# Substitutions in a nanobody designed against EEF1A lysine methyltransferase 4

The target was EEF1A lysine methyltransferase 4 from a jawed vertebrate, possibly one domain of the protein: MDYVPDDNSRYKDVDYWDERYTTEQSYDWLGCFSKFRHILENHVKKEDSILILGCGNSSMSGDMYTAGYRSITNIDYSSVCISAMAARHSDCPDMTWRQMDVRQLCFPSMSFDVILEKATLDAISVEEKSPWDVSPQTACFFHQALSEISRCLKPGGRFVSVTFAQPHFRKRLYARTEYNWSIKQHSYGTGFLYYVYVMTKGEKLSPEDADLEKKLLEKKLLEDTKAPANRDTTTQHEDKEDFLSNIDL

The starting binder was a nanobody (VHH) of 124 residues: QVQLVESGGGLVQAGGSLRLSCAASRYTFIGASMAWFRRAPGKEREFVAAIDGHGFFTYYADSVKGRFTISRDHAKNTVSLQMNSLRPEDTAVYYCAIDPYGSYDIRTGDADYWGQGTRVTVSA

Folding the sequences together gives this model.
């Protein structure tokens, strides 16, 4: 009921839902299936088992089903959205709808050929002041989600991420040897550029992406040796000793 | 061929203001990150301010935070730097830089295109 009232997020009142719908319409406008379908057709087959993260009230799952993609599992954090979309698509028996946190996917390892997200990871970052200085909390969220996504992909499976985030801001989160995938990028749009990142499980990072990971690790190592006493050591509220401190500075 | 043209430099007294502009004429860079750098006499080039490809996010060097404002006009394909409360130590040649695909951390000076620079002199 009041799942956000006490965390000072400003998301607990009636206007929060109106703003959320406006924000989701903005992302849906930019991420309509027809706008990036030509890219997806090279990476997603009709017979693939597909997981869609953060489906919201988007038309994407329905449009993909109509286009012949049948094995579609949809998750979202909002039970309200899941219930509404499940009812809306009750005549599509090969689509399933489940409330689930992307950071803890309740599926066996290697369950899906494709995991697809559109603007879900962007929405997680909405409270960040700048993509230049990603908070430890947001970086931890990304790592938890990406670890689960990688775990749930079959060998040769693809994680497809549709976002407005430019390569520098997003690839530094995706380019990790530990996720065991390569990264390819595409763009689309006129007047306002959007990106599709395709990670293929089991392929190695390109030399350029491996170098990006190396530079990020060197930056973290430099910060750890330079002045650990200058940094707050209380891990629970700053997350400096976990994965977030290791990947983002 | 990309051509960057800076303008708005000049001589100003301490405490004054100037507005620099940089136009990427004849090219529309959808998604380009843009930044300003400066080089003071006898010093290495240093980062001043950056703006992302959509214009949603800005970043400033600590030495200019609160005094300088970077902005962009997507329709004119320009980036501007409003410089307020100028100090003698702001005296430098100011360069605009563009990363047309958002591929680099432009704050480090990794950019594909650079302007020729415009001089700003702040007298005491």
């Amino acid at each position: 009921m009041d799942y956000v009232p006490d965390d000072n997020s400003r998301y607990k009142d009636v206007d929060y839902w109106d703003e959320r719908y406006t924000t989701e319409q903005s992302y849906d406008w930019l991420g309509c299936f027809s706008k990036f379908r030509h890219i997806l057709e090279n990476h997603v087959k009709k017979e693939d088992s597909i997981l869609i993260l953060g489906c919201g009230n988007s038309s994407m799952s329905g449009d993909m089903y109509t286009a012949g993609y049948r094995s579609i599992t949809n998750i979202d954090y909002s039970s309200v959205c899941i219930s509404a979309m499940a009812a809306r698509h009750s005549d599509c028996p090969d689509m399933t709808w489940r409330q689930m946190d992307v950071r803890q996917l309740c599926f066996p390892s290697m369950s899906f050929d494709v995991i697809l997200e559109k603007a879900t990871l962007d929405a997680i970052s909405v409270e960040e002041k700048s993509p230049w200085d990603v908070s430890p909390q947001t970086a931890c969220f990304f790592h938890q989600a990406l670890s689960e996504i990688s775990r749930c992909l079959k060998p040769g499976g693809r994680f497809v991420s549709v976002t407005f985030a430019q390569p520098h801001f997003r690839k530094r989160l995706y380019a990790r040897t530990e996720y065991n995938w390569s990264i390819k990028q595409h763009s689309y749009g006129t007047g306002f550029l959007y990106y599709v990142y395709v990670m293929t499980k089991g392929e190695k990072l390109s030399p350029e992406d491996a170098d990006l990971e190396k530079k990020l690790l060197e930056k973290k190592l430099l910060e750890d040796t330079k002045a650990p006493a200058n940094r707050d050591t209380t891990t629970q509220h700053e997350d400096k000793e976990d994965f977030l401190s290791n990947i983002d500075l | 061929q990309v051509q960057l043209v800076e303008s708005g430099g000049g001589l100003v007294q301490a405490g004054g203001s100037l507005r620099l502009s940089c136009a990427a004429s004849r090219y529309t860079f959808i998604g380009a990150s843009m930044a300003w750098f400066r080089r003071a006499p006898g010093k290495e080039r240093e980062f001043v301010a950056a703006i992302d490809g959509h214009g949603f996010f800005t970043y400033y060097a600590d030495s200019v935070k609160g005094r300088f404002t970077i902005s962009r006009d997507h329709a004119k394909n320009t980036v501007s730097l409003q410089m307020n409360s100028l100090r003698p130590e702001d005296t430098a040649v100011y360069y605009c830089a563009i990363d047309p695909y958002g591929s680099y951390d432009i704050r480090t000076g990794d950019a594909d295109y650079w302007g020729q620079g415009t001089r700003v002199t702040v007298s005491a």

Residues are numbered sequentially along each chain, without an antibody numbering scheme. All structures were modelled and all binding effects predicted from those models; nothing was measured.

The site on the target consisted mostly of loops, one carrying W132 and D133, another F164 and Q166, and a third F192 and L193. Helical residues, including H168 and F169, and the strand residues Q185 and Y195 completed it. The nanobody met this surface mainly through its second and third binding loops, CDR2 and CDR3. Each trial made one substitution in the parent, meaning the best design up to that point.

## Trial 1: R107M

The R107M variant was predicted to bind far less strongly than the parent. In CDR3, R107 had rested against the target's W132 and formed a salt bridge with D133, although it also lay near the like charge of the target's K219. With methionine, the nanobody could not be placed reliably. Methionine is long and flexible but uncharged, so losing the salt bridge was a plausible cause.

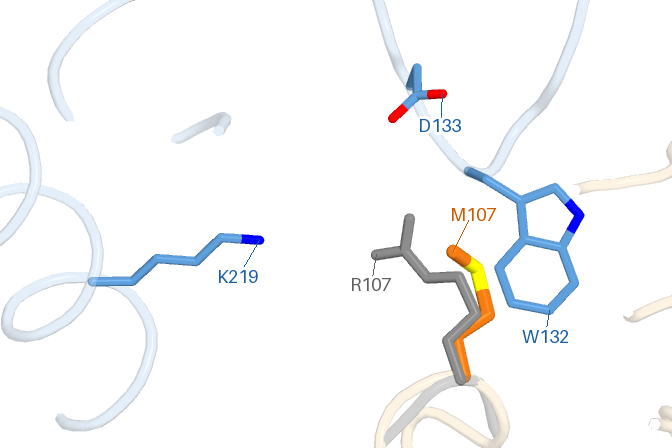
R107M is overlaid on the parent's pose, with the old side chain gray, the new one orange, and target residues W132, D133 and K219 blue. These views use one predicted model apiece and draw its polar contacts as dashes; the discussion ignores those that don't recur across predictions.

## Trial 2: S103N

With S103N, predicted binding improved relative to the parent. This CDR3 serine had only grazed the target's P167 and H168, whereas asparagine formed a hydrogen bond with the target's Q185. The longer amide side chain apparently reached a polar partner that serine could not. S103N was carried forward.

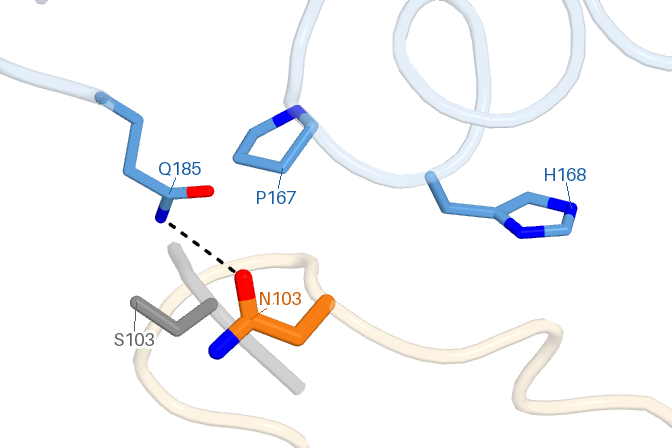
S103N is shown with target residues P167, H168 and Q185.

## Trial 3: Y104K

For the Y104K variant, the computed strength of binding fell. Tyrosine and lysine alike made only glancing contact with the target's H168 from this CDR3 position. The nanobody shifted on the target, and its Y59 gained a hydrogen bond to the target's D133. These contacts did not explain the decline, though the aromatic ring may have supported the shape of CDR3. Y104 was retained.

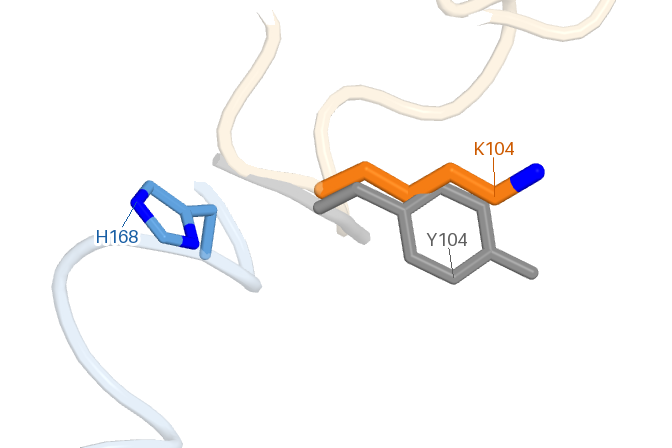
Y104K is shown beside target residue H168.

## Trial 4: G53T

Modelled binding after G53T was better than that of the parent. In CDR2, glycine had offered only a backbone hydrogen bond to the target's Q166. Threonine kept that bond, packed against Q166 and added a hydrogen bond to the target's Y195. Its methyl and hydroxyl groups probably suited a small, partly polar space.

Elsewhere, the target's Q166 exchanged a hydrogen bond with the backbone of the binder's G31 for one with G102, and the binder's H74 met the target's G191. G53T joined S103N in the parent.

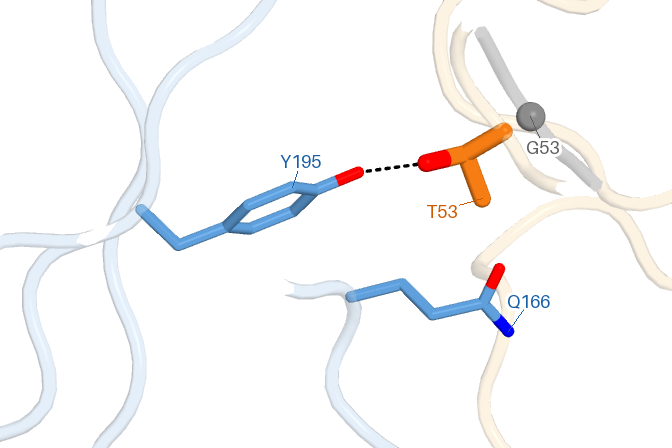
G53T is shown with target residues Q166 and Y195.

## Trial 5: F57Y

In the presence of F57Y, predicted binding appeared essentially unaffected. The CDR2 phenylalanine had lain against the target's P131 and F164. Tyrosine kept only the P131 contact, and the binder's H74 left the target's G191. Either ring seemed acceptable here, with no evident benefit from the hydroxyl. The parent kept F57.

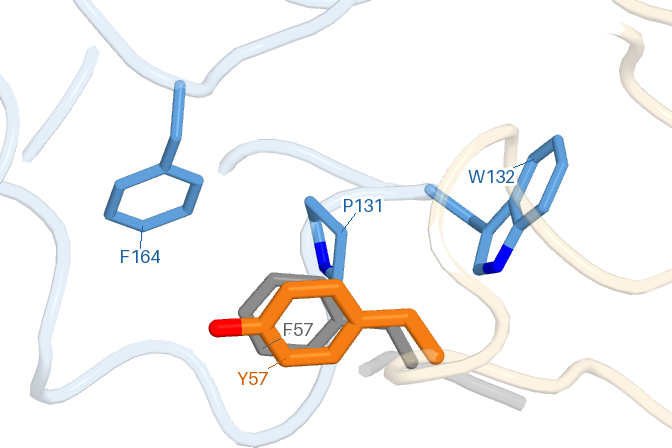
F57Y is shown with target residues P131, W132 and F164.

## Trial 6: I51Y

The I51Y variant was expected to bind much more weakly than the parent. I51 in CDR2 had only brushed the target's W132, yet tyrosine left no dependable model of the complex. So marginal a contact could not explain the result. The larger ring may have disturbed the nanobody's own packing beneath CDR2, and the substitution was dropped.

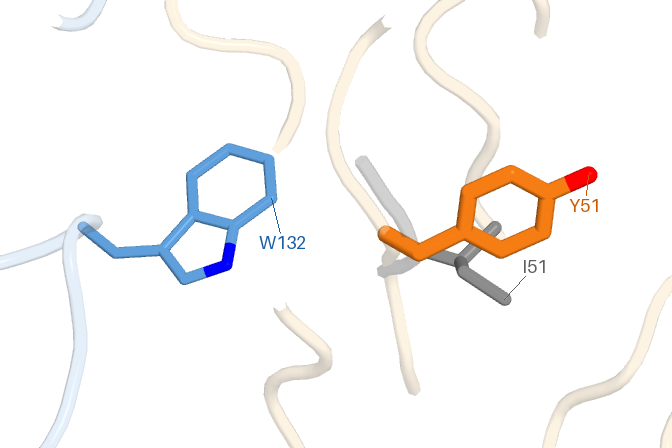
I51Y is overlaid on the parent's pose near target residue W132.

## Trial 7: H54D

With H54D, predicted binding weakened sharply relative to the parent. This CDR2 histidine had packed against the target's F164 and F192 while hydrogen bonding to the backbone of L193. The variant's position on the target was uncertain. Aspartate lacks the ring, normally cannot donate a side-chain hydrogen bond, and would put a charge beside two phenylalanines, any of which could have hurt. H54 stayed.

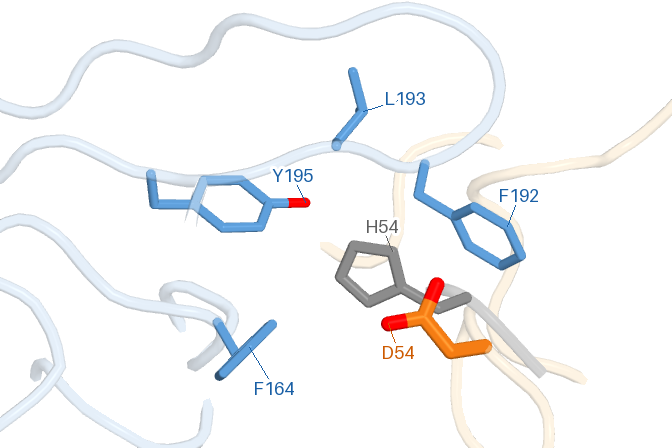
H54D is shown with target residues F164, F192, L193 and Y195.

## Trial 8: R107M with S103N+G53T

When R107M was made in the updated parent, the computed strength of binding again dropped steeply. Here the binder's R107 had a hydrogen bond to the backbone of the target's W132, besides its packing on that residue and its salt bridge to D133. Methionine could replace neither polar interaction and gave no reliable placement. The two accepted substitutions evidently did not compensate, and arginine remained.

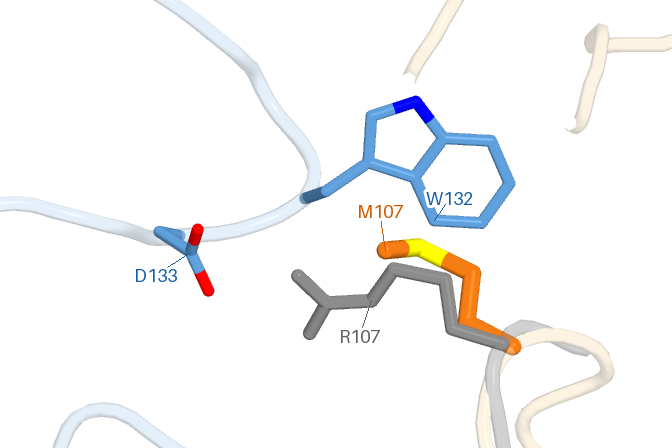
R107M is overlaid on the parent's pose with target residues W132 and D133.

## Trial 9: T53L

Modelled binding after T53L was far worse than that of the parent. The binder's T53 had engaged the target's Q166 and Y195, but leucine yielded no trustworthy arrangement of the two proteins. Glycine also lacked a hydroxyl and had been accommodated, so leucine's bulk was a likelier explanation than the missing hydrogen bond alone. T53 was kept.

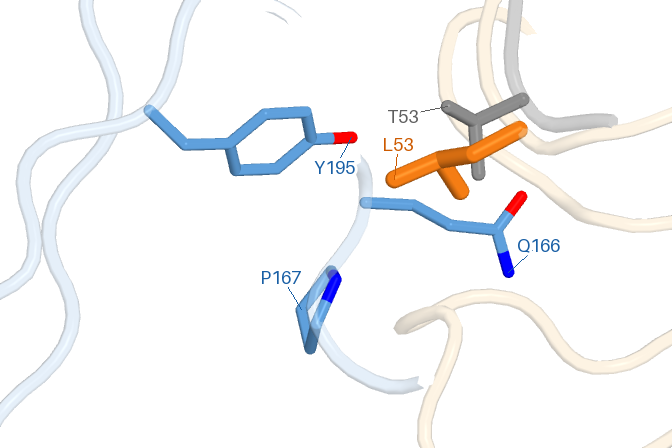
T53L is overlaid on the parent's pose with target residues Q166, P167 and Y195.

## Trial 10: H54W

In the presence of H54W, predicted binding appeared greatly diminished. Histidine had fitted against the target's F164, F192 and L193, whereas the tryptophan variant could not be positioned with confidence. Tryptophan has both an aromatic surface and a hydrogen bond donor, but is much larger. Together with H54D, this suggested that histidine's size and geometry both mattered. The parent was unchanged.

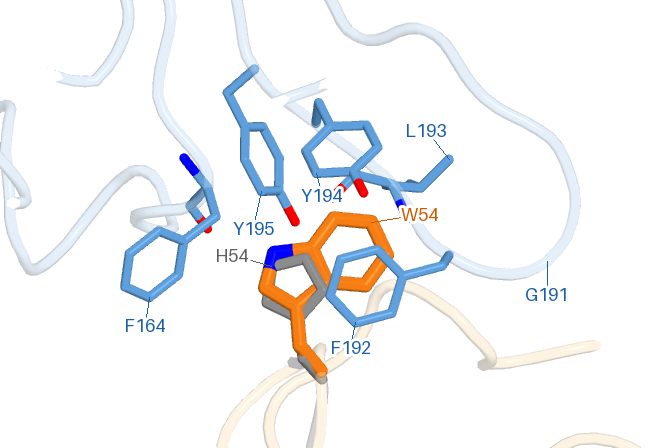
H54W is overlaid on the parent's pose among target residues including F164, F192, L193 and Y195.

## Trial 11: D52S

The D52S variant was predicted to bind far less tightly than the parent. D52 in CDR2 had contacted the target's F169 without forming a salt bridge across the interface, and serine left the complex poorly defined. That contact alone did not readily explain so large a loss. The carboxylate may have helped organize the loop holding the binder's T53 and H54. D52 was retained.

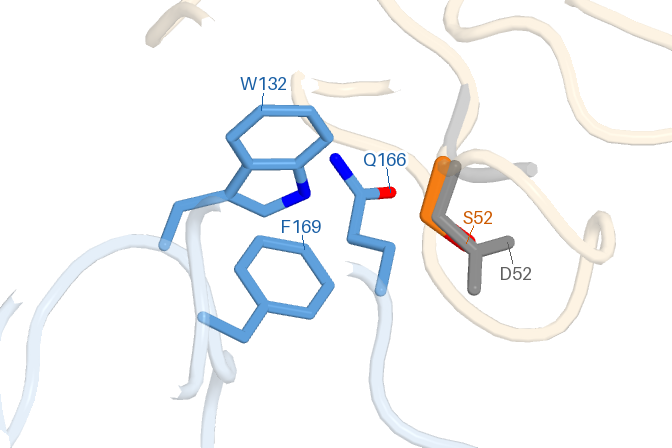
D52S is overlaid on the parent's pose with target residues W132, Q166 and F169.

## Trial 12: N103H

With N103H, computed binding weakened greatly relative to the parent. In this parent's model, N103 only skimmed the target's P167, H168 and Q185, so its earlier hydrogen bond was not a constant feature. Histidine made similarly faint contact with P167, H168 and K171.

The binder's T53 lost its hydrogen bond to the target's Y195, and the binder's H74 moved from the target's G191 to F192. The ring may therefore have unsettled contacts beyond CDR3. N103 stayed.

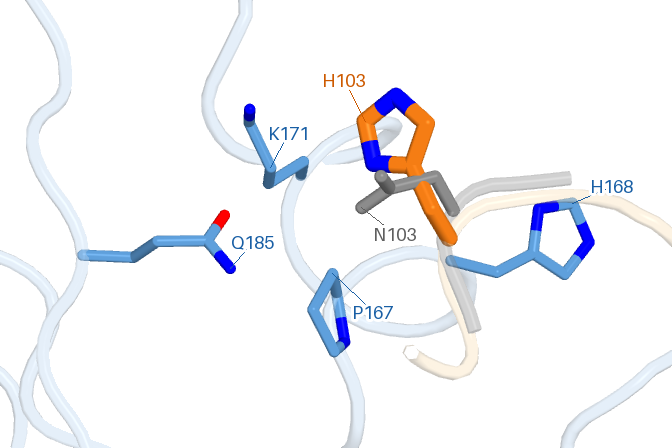
N103H is shown with target residues P167, H168, K171 and Q185.

## Trial 13: Y59L

For the Y59L variant, the predicted strength of binding shrank substantially. Y59 in CDR2 had leaned on the target's W132 and hydrogen bonded to D133, and leucine kept only the packing. The nanobody shifted, separating its A50, T53 and H74 from the target's W132, Y195 and G191, respectively. Tyrosine's ring and reach probably helped set the binding orientation, and it was kept.

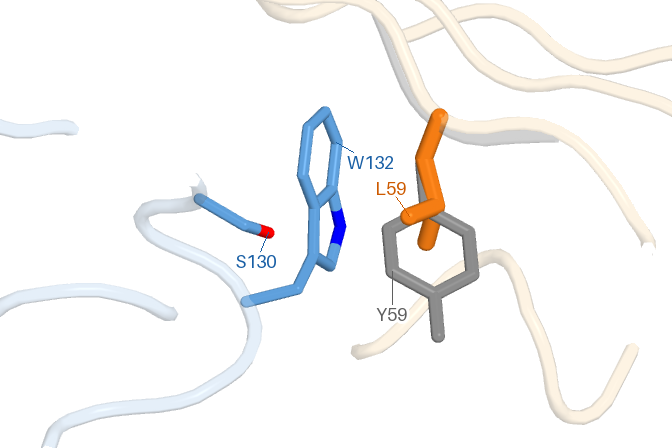
Y59L is shown with target residues S130 and W132, with the parent overlaid on the variant's pose.

## Trial 14: F56I

Modelled binding after F56I was better than that of the parent. This CDR2 phenylalanine had touched the target's F164 and F192, while isoleucine touched only F192. The backbone of the binder's F57 gained a hydrogen bond to the target's W132, and the binder's H74 lost contact with the target's G191. A smaller hydrophobic side chain may have let the loop settle more favorably. F56I was carried forward.

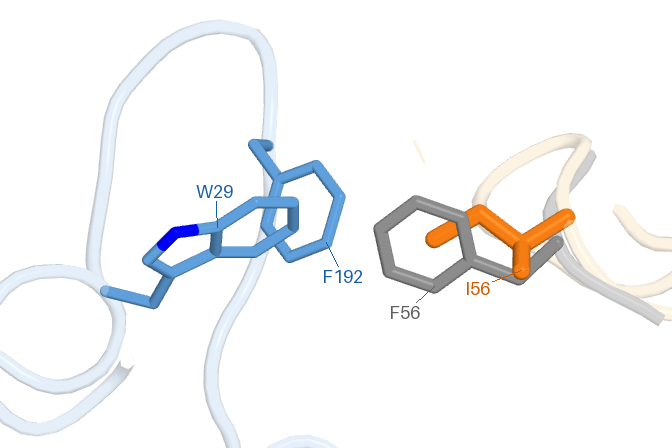
F56I is shown with target residues W29 and F192, with the parent overlaid on the variant's pose.

## Trial 15: R107N

In the presence of R107N, predicted binding appeared severely reduced. The binder's arginine had maintained its interactions with the target's W132 and D133, despite the nearby positive charge of the target's R172. Asparagine gave no dependable placement. Since neither a long nonpolar residue nor a short polar one sufficed, the position probably needed arginine's combination of reach and charge. R107 remained.

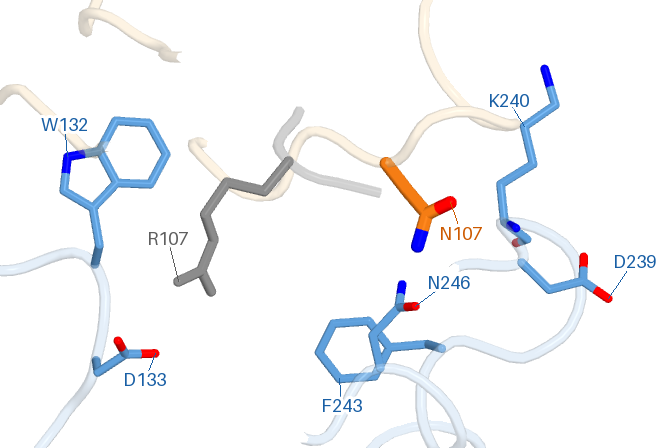
R107N is overlaid on the parent's pose with target residues including W132 and D133.

## The final design: G53T+F56I+S103N

The best design carried G53T+F56I+S103N, had a confidently modelled interface, and was predicted to bind far better than the start.

Its sequence was: QVQLVESGGGLVQAGGSLRLSCAASRYTFIGASMAWFRRAPGKEREFVAAIDTHGIFTYYADSVKGRFTISRDHAKNTVSLQMNSLRPEDTAVYYCAIDPYGNYDIRTGDADYWGQGTRVTVSA

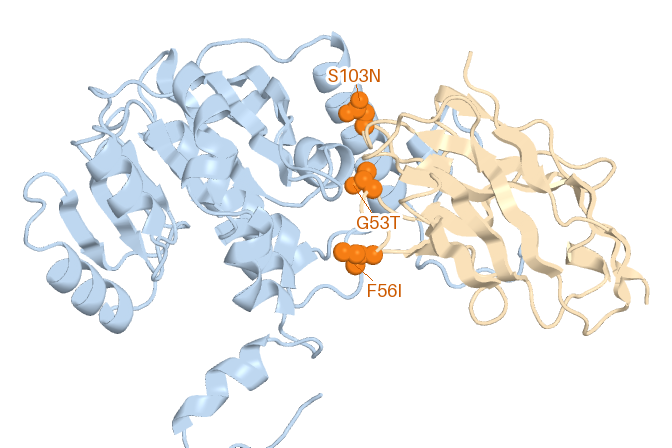
The whole final complex is shown with the target pale blue, the binder pale orange, and the side chains that differ from the start as orange spheres.

## What this target wants from a binder

Around the target's W132 and D133, the predictions favored arginine at binder position 107 and tyrosine at 59, both able to combine packing with polar contacts. Near the target's F164 and F192, they favored histidine at binder position 54 and isoleucine over phenylalanine at 56, while position 57 accepted phenylalanine or tyrosine. Compact polar side chains did best at binder positions 53 and 103, with threonine facing the target's Q166 and Y195 and asparagine facing its Q185.

The predictions argued against removing the charge at binder position 107, placing leucine at 53 or 59, using an acidic or oversized residue at 54, or putting histidine at 103. They also favored keeping the binder's I51, D52 and Y104, whose modest contacts with the target may have understated their role in shaping the loops.